Design review of a nanobody against a Bacteroides mobilization protein

This site on a Bacteroides mobilization protein mixes greasy and polar chemistry: phenylalanine, valine and leucine side chains lie beside an arginine, a histidine and exposed backbone. A binder has to cover the former without leaving the latter short of hydrogen-bond partners. All structures and binding effects described here are computed, and none has been measured.

Target sequence: MIVEGVTFNEERVRNMKKRDFINTHKNVFFLDRPPEEREKTLSSIYDDIASSGAARQKKDDCIL

Starting nanobody, 121 residues: QVQLVESGGGLVQAGGSLRLSCAASGRTVSEYNTGWFRQAPGKEREFVAVVFWVDDGTDYAHSVKGRFTISRDNAKNTVYLQMNSLKPEDTAVYYCAVDSDNGGGYSGWYWGQGTQVTVSS

This is the structural model for those sequences.
Amino acid sequence: MIVEGVTFNEERVRNMKKRDFINTHKNVFFLDRPPEEREKTLSSIYDDIASSGAARQKKDDCIL
Amino acid sequence: QVQLVESGGGLVQAGGSLRLSCAASGRTVSEYNTGWFRQAPGKEREFVAVVFWVDDGTDYAHSVKGRFTISRDNAKNTVYLQMNSLKPEDTAVYYCAVDSDNGGGYSGWYWGQGTQVTVSS
């Protein structure tokens, strides 16, 4: 999933809790805007990735 | 009190490879998000790659995905950027950075002095 020039790893993101994803990424991406807007954007990214994996998917190579 | 010392930059022909190193002190790189940014002349500083402390996961700028690899050696407290298939548009000053986790946009990162990478056609 590509957002504003960044390629997010969907499998990695899906394996994180939403709160952890937002808290770890809000200081890394979208730094041109206030923290509230960064968190909102990250929440939307997480939800889009999570909904694409609503059925459990087999990974190609390893278990995390 | 955080110090970041980049090395490995230089002049390389298109299609070549370089490995950048960032030796950190004052912070343990495995406990913080650590990354690489770059700034070309006349452009804004842009994100290149990050390794996250929480899960050792990585994200890349779309323009470098598949060509660049960030890695970390926790025993040496050092972060690397392996740059393959270099293009003239990769020419920039490359900065190592450590996220302080105190949430202030760019002011929440500690930055190195930068190392020049020049890719000739």

Numbering runs sequentially along each chain and follows no antibody scheme.

In the starting model, binder Phe52 in CDR2 lies against target Arg12, Thr24, His25, Val28 and Phe29, while binder Asp55 and Asp59 form salt bridges with that arginine. In the framework, Phe47 covers target Val6 and Phe29, and Tyr60 and His62 make backbone hydrogen bonds to target Thr7 and Gly5. CDR1 and CDR3 reach target Val28 through Asn33 and Trp109. Each trial mutates the best design so far, called the incumbent, and is compared with it.

Trial 1. Changing phenylalanine 52 to tyrosine, aspartate 55 to asparagine and glycine 57 to threonine weakens the modelled interaction. All three CDR2 positions lie near target Arg12. Asparagine removes the charge behind one salt bridge, and the other mutations add bulk nearby. The variant has no reliable pose, so these are only possible causes, and the starting design stays.

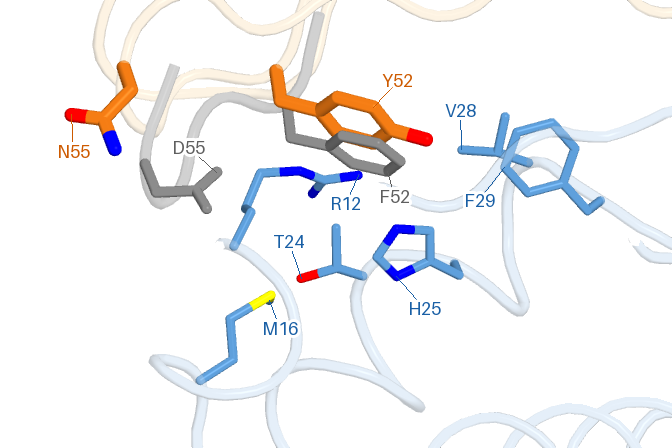
Phenylalanine 52 to tyrosine and aspartate 55 to asparagine, with old side chains gray, new ones orange and target residues, including Arg12, His25 and Phe29, blue. In every panel, a dashed line is a polar contact in that particular model; the text counts only contacts that most of the models share.

Trial 2. With aspartate 59 to tyrosine, aspartate 101 to leucine and tyrosine 106 to arginine, the modelled interaction gets stronger. Binder Tyr59 gives up a salt bridge but keeps contact with target Phe8 and Phe29, adds packing against Asn9, Arg12 and His25, and hydrogen-bonds to the last two. A ring with a polar tip plausibly suits this mixed surface, though its effect is not isolated. In CDR3, Leu101 only grazes target Asn27, and Arg106 lets go of target Leu31, which binder Trp109 now covers. Although binder His62 and Trp109 each lose a hydrogen bond, all three mutations carry forward.

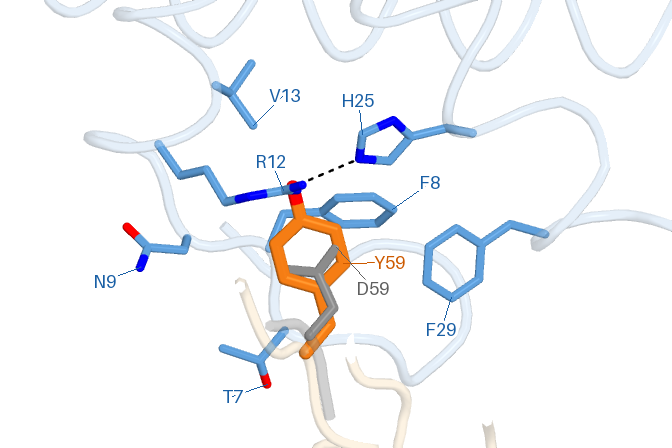
Aspartate 59 to tyrosine, among target Phe8, Asn9, Arg12, His25 and Phe29.

Trial 3. Asparagine 33 to serine, aspartate 99 to tyrosine and glycine 108 to histidine are expected to give a weaker binder. Serine shortens a CDR1 side chain resting on target Val28, and two rings enter CDR3 at the interface's edge. Lost packing or crowding could be responsible, but the variant cannot be placed with confidence.

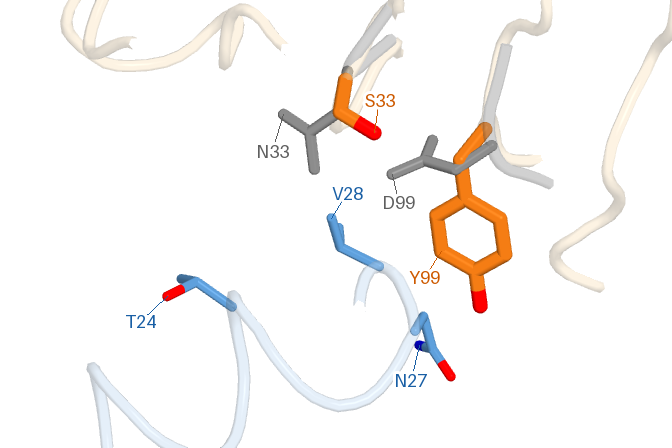
Aspartate 99 to tyrosine and asparagine 33 to serine, overlaid on the incumbent's pose near target Thr24, Asn27 and Val28.

Trial 4. Mutating valine 50 to proline, tyrosine 59 to phenylalanine and leucine 101 to arginine makes the modelled interaction much weaker. Phenylalanine lacks the hydroxyl available for bonding to target Arg12 and His25, and proline may distort the strand where binder Val50 meets target Val28. No dependable pose emerges to test either idea.

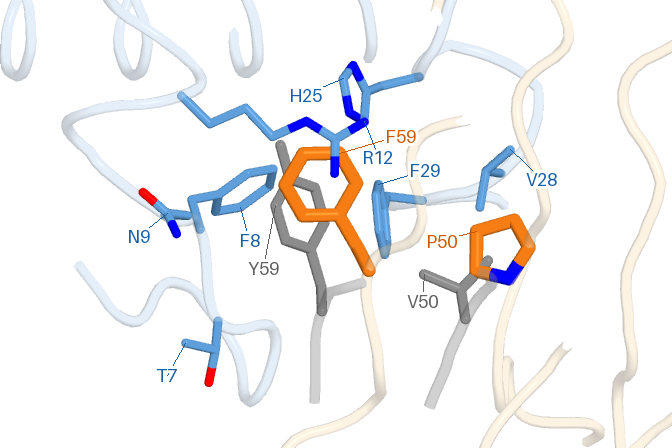
Tyrosine 59 to phenylalanine and valine 50 to proline, with target Arg12, His25, Val28 and Phe29.

Trial 5. The combination of aspartate 56 to glycine, aspartate 99 to alanine, glycine 103 to arginine and serine 107 to proline strengthens the modelled interaction. Binder Pro107 packs against target Asn27 and Leu31, where serine has no lasting contact, and may also stiffen CDR3. Binder Trp109 leaves target Leu31 and gains a hydrogen bond to the backbone of target Val28, while binder Val50 loses its packing. The other three mutated residues touch the target little or not at all. All four mutations are kept.

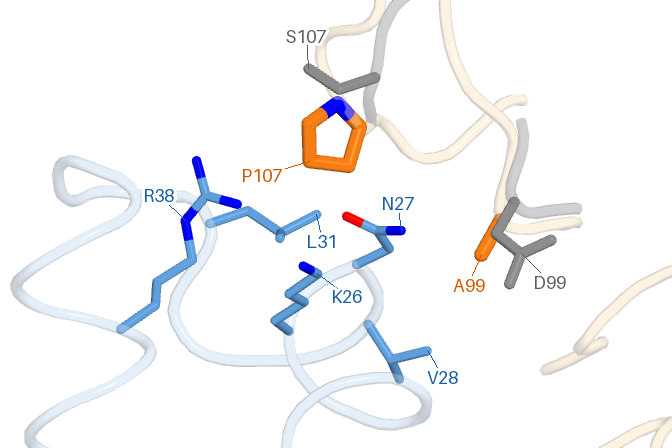
Serine 107 to proline and aspartate 99 to alanine, beside target Asn27, Val28, Leu31 and Arg38.

Trial 6. Tryptophan 53 to serine with glycine 104 to tyrosine is expected to be a stronger binder. Neither the CDR2 position nor the CDR3 position holds a contact with the target before or after, so the contacts do not explain the gain. This variant becomes the incumbent.

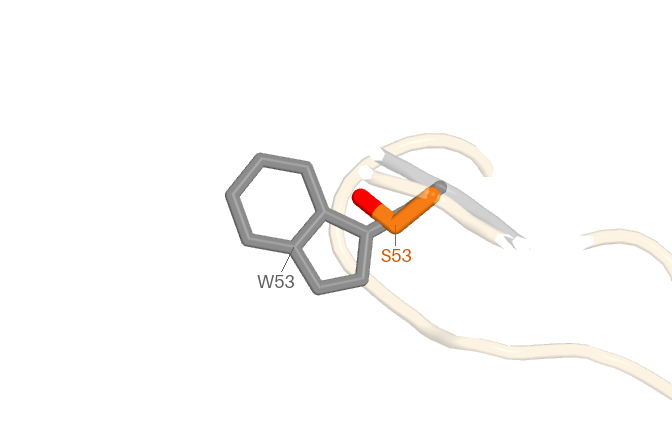
Tryptophan 53 to serine, with no target residue near enough to be drawn.

Trial 7. After phenylalanine 52 to tyrosine, tyrosine 59 to aspartate and arginine 103 to glycine, the modelled interaction is weaker. Binder Asp59 recovers its salt bridge with target Arg12, and binder Tyr52 hydrogen-bonds to target His25, but neither position still covers target Phe29. Binder residue 103 remains out of contact. The new polar bonds seem not to repay the lost aromatic packing.

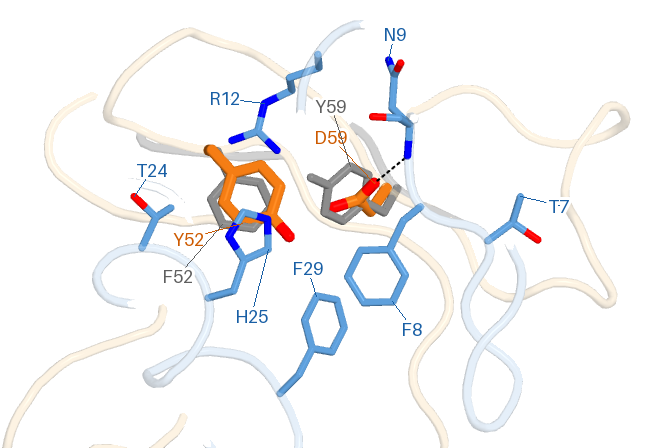
Tyrosine 59 to aspartate and phenylalanine 52 to tyrosine, facing target Phe8, Arg12, His25 and Phe29.

Trial 8. Asparagine 33 to glycine, glycine 57 to lysine and threonine 58 to alanine weaken the modelled interaction greatly. Glycine removes a side chain that meets target Val28, and lysine brings positive charge near target Arg12. Both are plausible costs, though the variant's placement is uncertain.

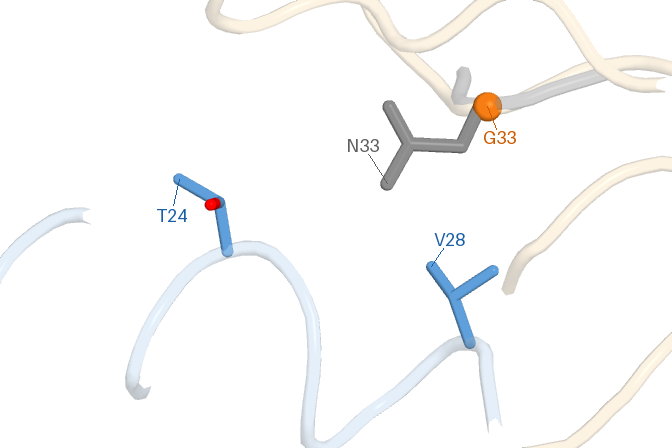
Asparagine 33 to glycine, overlaid on the incumbent's pose beside target Thr24 and Val28.

Trial 9. A variant with tyrosine 32 to aspartate, tyrosine 59 to aspartate and tyrosine 104 to arginine is expected to be a weaker binder. Binder Asp59 still reaches target Phe8 and Phe29 and hydrogen-bonds to His25 and the Asn9 backbone, but it lacks the tyrosine's hold on target Arg12. That loss is the most visible candidate, since binder positions 32 and 104 make no stable contact, although indirect effects remain possible.

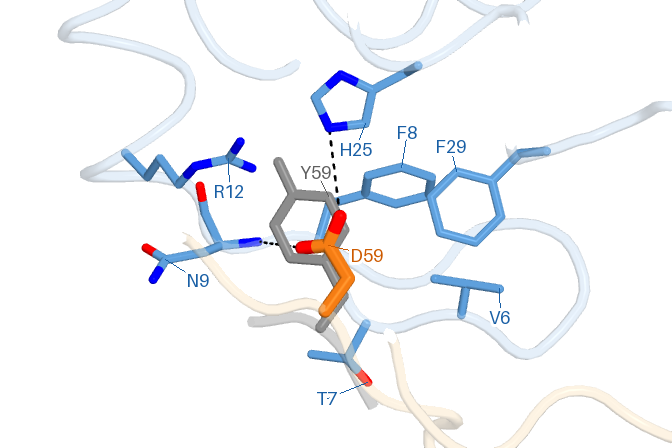
Tyrosine 59 to aspartate, with target Phe8, Asn9, Arg12, His25 and Phe29.

Trial 10. Pairing tyrosine 59 to aspartate with proline 107 to serine leaves the modelled interaction far weaker. Binder Asp59 behaves as in trial 9. Binder Ser107 keeps the proline's partners and hydrogen-bonds to target Asn27, yet binder Trp109 loses its bond to the target backbone. The steeper fall suggests that proline helps shape CDR3, though the two variants also differ elsewhere.

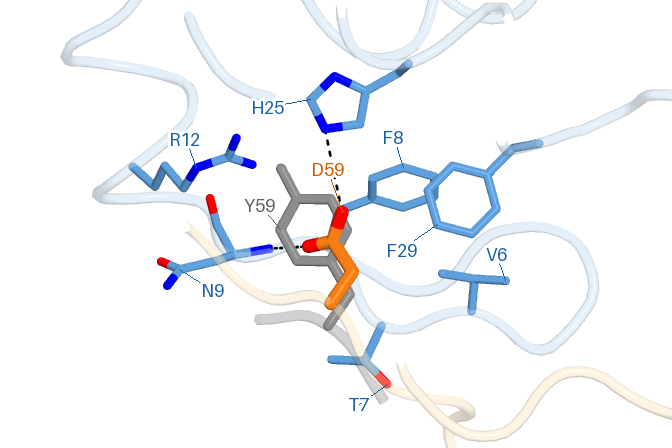
Tyrosine 59 to aspartate, near target Phe8, Asn9, His25 and Phe29.

Trial 11. Leucine 101 to arginine and glycine 108 to proline sharply weaken the modelled interaction. Arginine, like leucine, merely brushes target Asn27. Binder Pro108 loses the glycine's faint contact with target Leu31, and binder Pro107 comes off that leucine too. Consecutive prolines may bend the loop away from it.

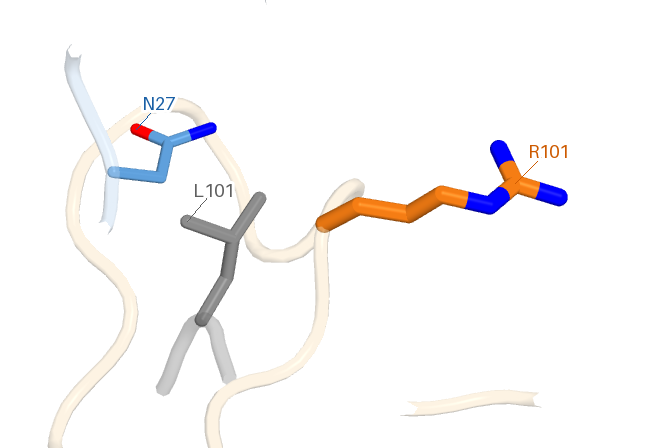
Leucine 101 to arginine beside target Asn27, with the incumbent overlaid on the variant's pose.

Trial 12. Glycine 57 to alanine, tyrosine 59 to phenylalanine, leucine 101 to methionine and proline 107 to glycine yield what is expected to be a much weaker binder. The set removes both the hydroxyl near target Arg12 and His25 and the proline ring against target Leu31. Either could matter, but there is no trustworthy pose to inspect.

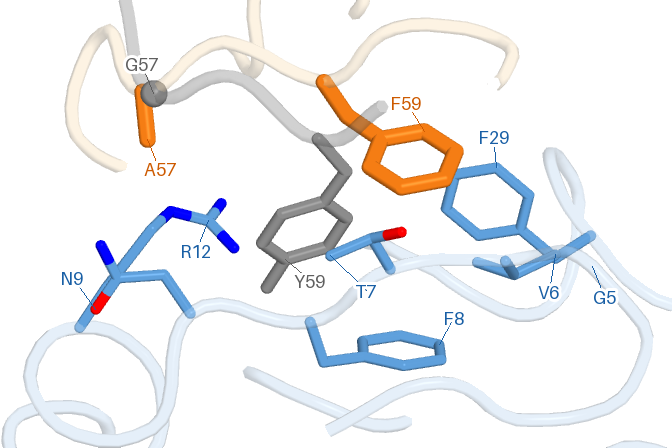
Tyrosine 59 to phenylalanine and glycine 57 to alanine, near target Phe8, Asn9, Arg12 and Phe29.

Trial 13. With asparagine 33 to isoleucine, tyrosine 59 to asparagine and alanine 99 to asparagine, the modelled interaction gets far weaker. Asparagine is probably too short to span target Phe8, Arg12 and His25 as tyrosine does, and the other mutations alter the surface facing target Val28. The new contacts cannot be reliably assigned.

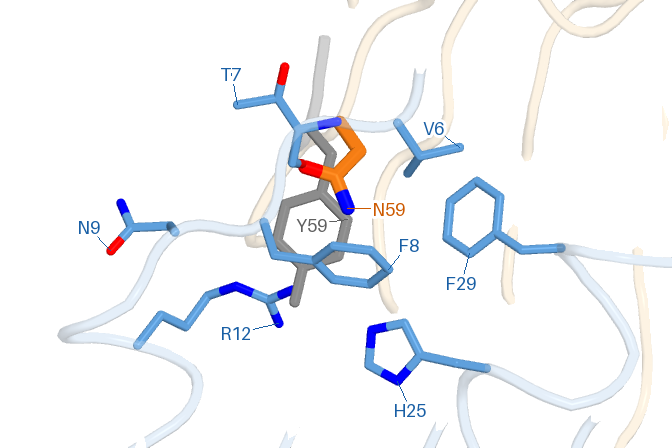
Tyrosine 59 to asparagine, among target Phe8, Arg12, His25 and Phe29.

Trial 14. With threonine 28 to proline, valine 54 to isoleucine and asparagine 102 to aspartate, the modelled interaction gets stronger. Binder Val54 only skims target Arg12, whereas isoleucine, one carbon larger, settles against target Thr24. The added reach is a reasonable explanation, but binder Pro28 and Asp102, which make no lasting contact, could act through loop shape. All three join the incumbent.

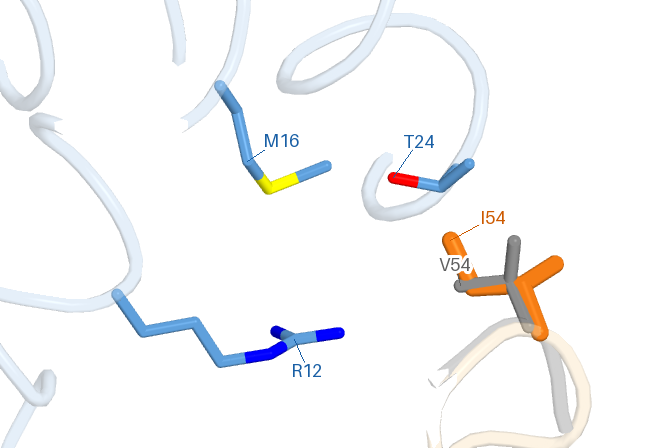
Valine 54 to isoleucine, beside target Arg12, Met16 and Thr24.

Trial 15. Valine 50 to phenylalanine, isoleucine 54 to glutamine and leucine 101 to aspartate are expected to make a far weaker binder. The ring may crowd target Val28 and Phe29. Polar groups also replace hydrocarbon against target Thr24 and Asn27, the latter now a packing partner of binder Leu101. Without a settled pose, these explanations stay tentative.

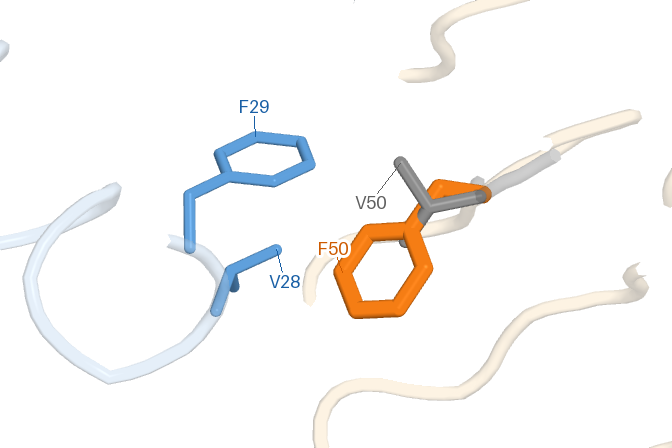
Valine 50 to phenylalanine, next to target Val28 and Phe29.

Trial 16. Reverting isoleucine 54 to valine, leucine 101 to aspartate and proline 107 to serine greatly weakens the modelled interaction. Valine and aspartate hardly reach target Thr24 and Asn27, respectively. Serine offers a hydrogen bond to target Asn27 in place of the proline's packing against Asn27, Leu31 and Arg38, and binder Phe52 slips off target Phe29. Packing lost across both loops is the likely cause.

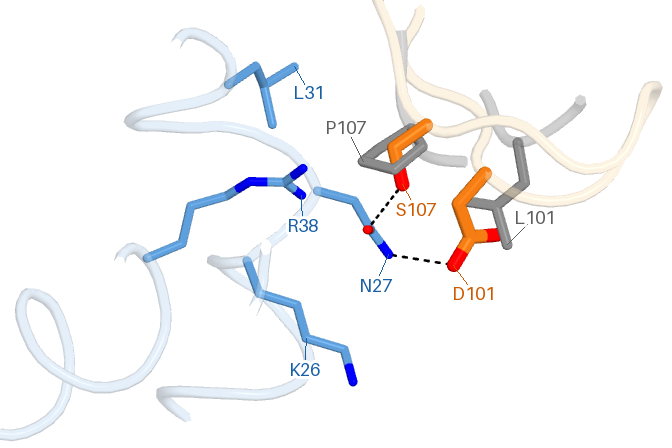
Proline 107 to serine and leucine 101 to aspartate, with target Lys26, Asn27, Leu31 and Arg38.

Trial 17. Phenylalanine 52 to glutamine, isoleucine 54 to aspartate, glycine 57 to tyrosine and tryptophan 109 to leucine leave the modelled interaction much weaker. Two aromatic rings that cover target Val28 disappear, a charge replaces the packing at target Thr24, and bulk arrives near target Arg12. The pose is unresolved, and no single mutation can be blamed.

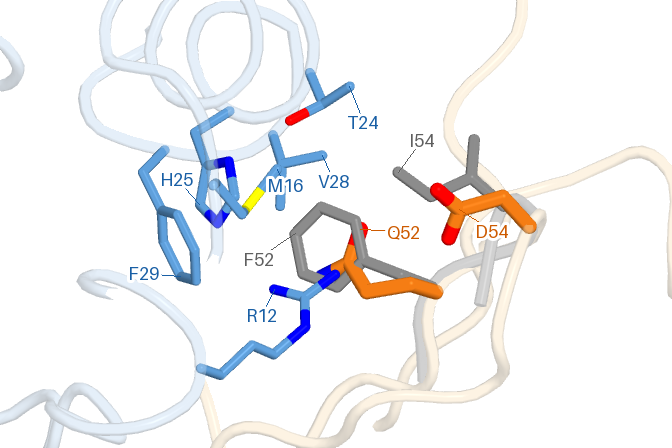
Phenylalanine 52 to glutamine and isoleucine 54 to aspartate, overlaid on the incumbent's pose near target Arg12, Thr24, His25 and Val28.

Trial 18. Combining phenylalanine 52 to tyrosine with tryptophan 109 to lysine is expected to give a much weaker binder. Both original rings lie against target Val28, where a hydroxyl or a charge could be costly to bury. This is inference from the incumbent, as the variant has no convincing pose.

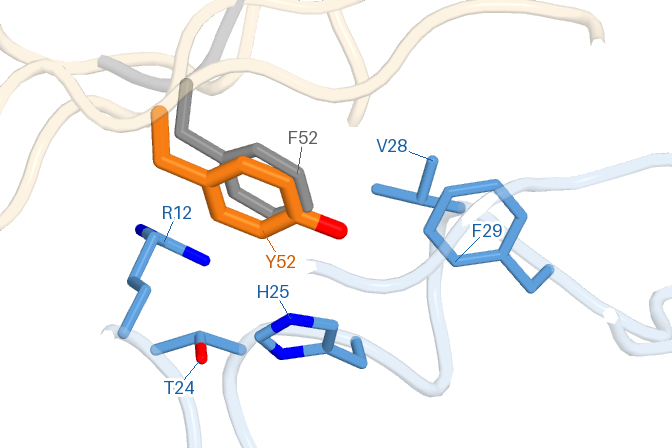
Phenylalanine 52 to tyrosine, among target Arg12, Thr24, His25, Val28 and Phe29.

Trial 19. Changing asparagine 33 to glycine and glycine 108 to glutamine makes the modelled interaction far weaker. The first mutation removes packing against target Val28, and the second adds a side chain near target Leu31, where CDR3 may need glycine's flexibility. The pose is too uncertain to distinguish these effects.

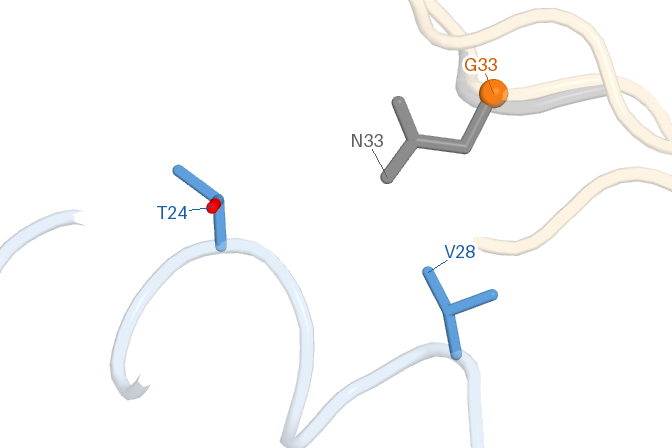
Asparagine 33 to glycine, placed on the incumbent's pose with target Thr24 and Val28.

The best design overall comes from trial 14 and carries the mutations of trials 2, 5, 6 and 14. It is expected to be a much stronger binder than the start, and its interface is predicted with moderate confidence.

Final sequence: QVQLVESGGGLVQAGGSLRLSCAASGRPVSEYNTGWFRQAPGKEREFVAVVFSIDGGTYYAHSVKGRFTISRDNAKNTVYLQMNSLKPEDTAVYYCAVASLDRYGRPGWYWGQGTQVTVSS

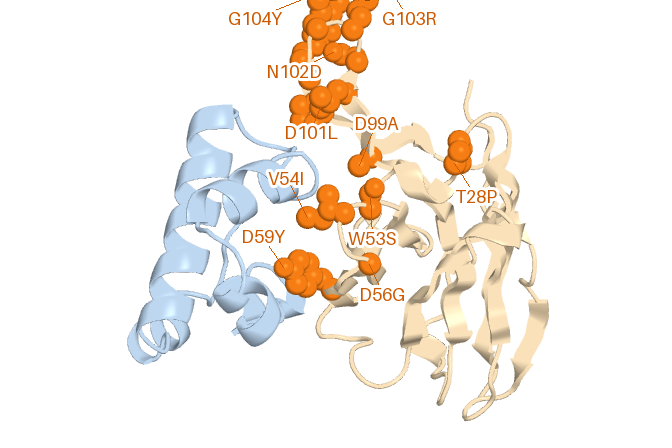
The final complex, with the target pale blue, the binder pale orange and side chains that differ from the start as orange spheres.

The predictions favor an aromatic centre in CDR2. Binder Phe52 covers target Arg12, His25, Val28 and Phe29, while binder Tyr59 packs against target Phe8 and Phe29 and hydrogen-bonds to Arg12 and His25. Beside them, the binder's acidic Asp55 pairs with target Arg12, and its aliphatic Ile54 reaches target Thr24. Framework Phe47 and the backbone bonds of Tyr60 and His62 appear in both the starting and final models, but no trial tests them.

Around that centre, the predictions favor largely nonpolar packing from CDR3: Leu101 on target Asn27, Pro107 on target Asn27, Leu31 and Arg38, and Trp109 on target Val28, which binder Asn33 also touches. They disfavor trading this packing for polar contacts, replacing binder Phe52 or Tyr59 even with the other aromatic residue, substituting binder Asn33 or Val50, and enlarging binder Gly57 or Gly108. Because every trial combines mutations, these preferences are inferred from recurring patterns, with the most evidence behind tyrosine at binder position 59.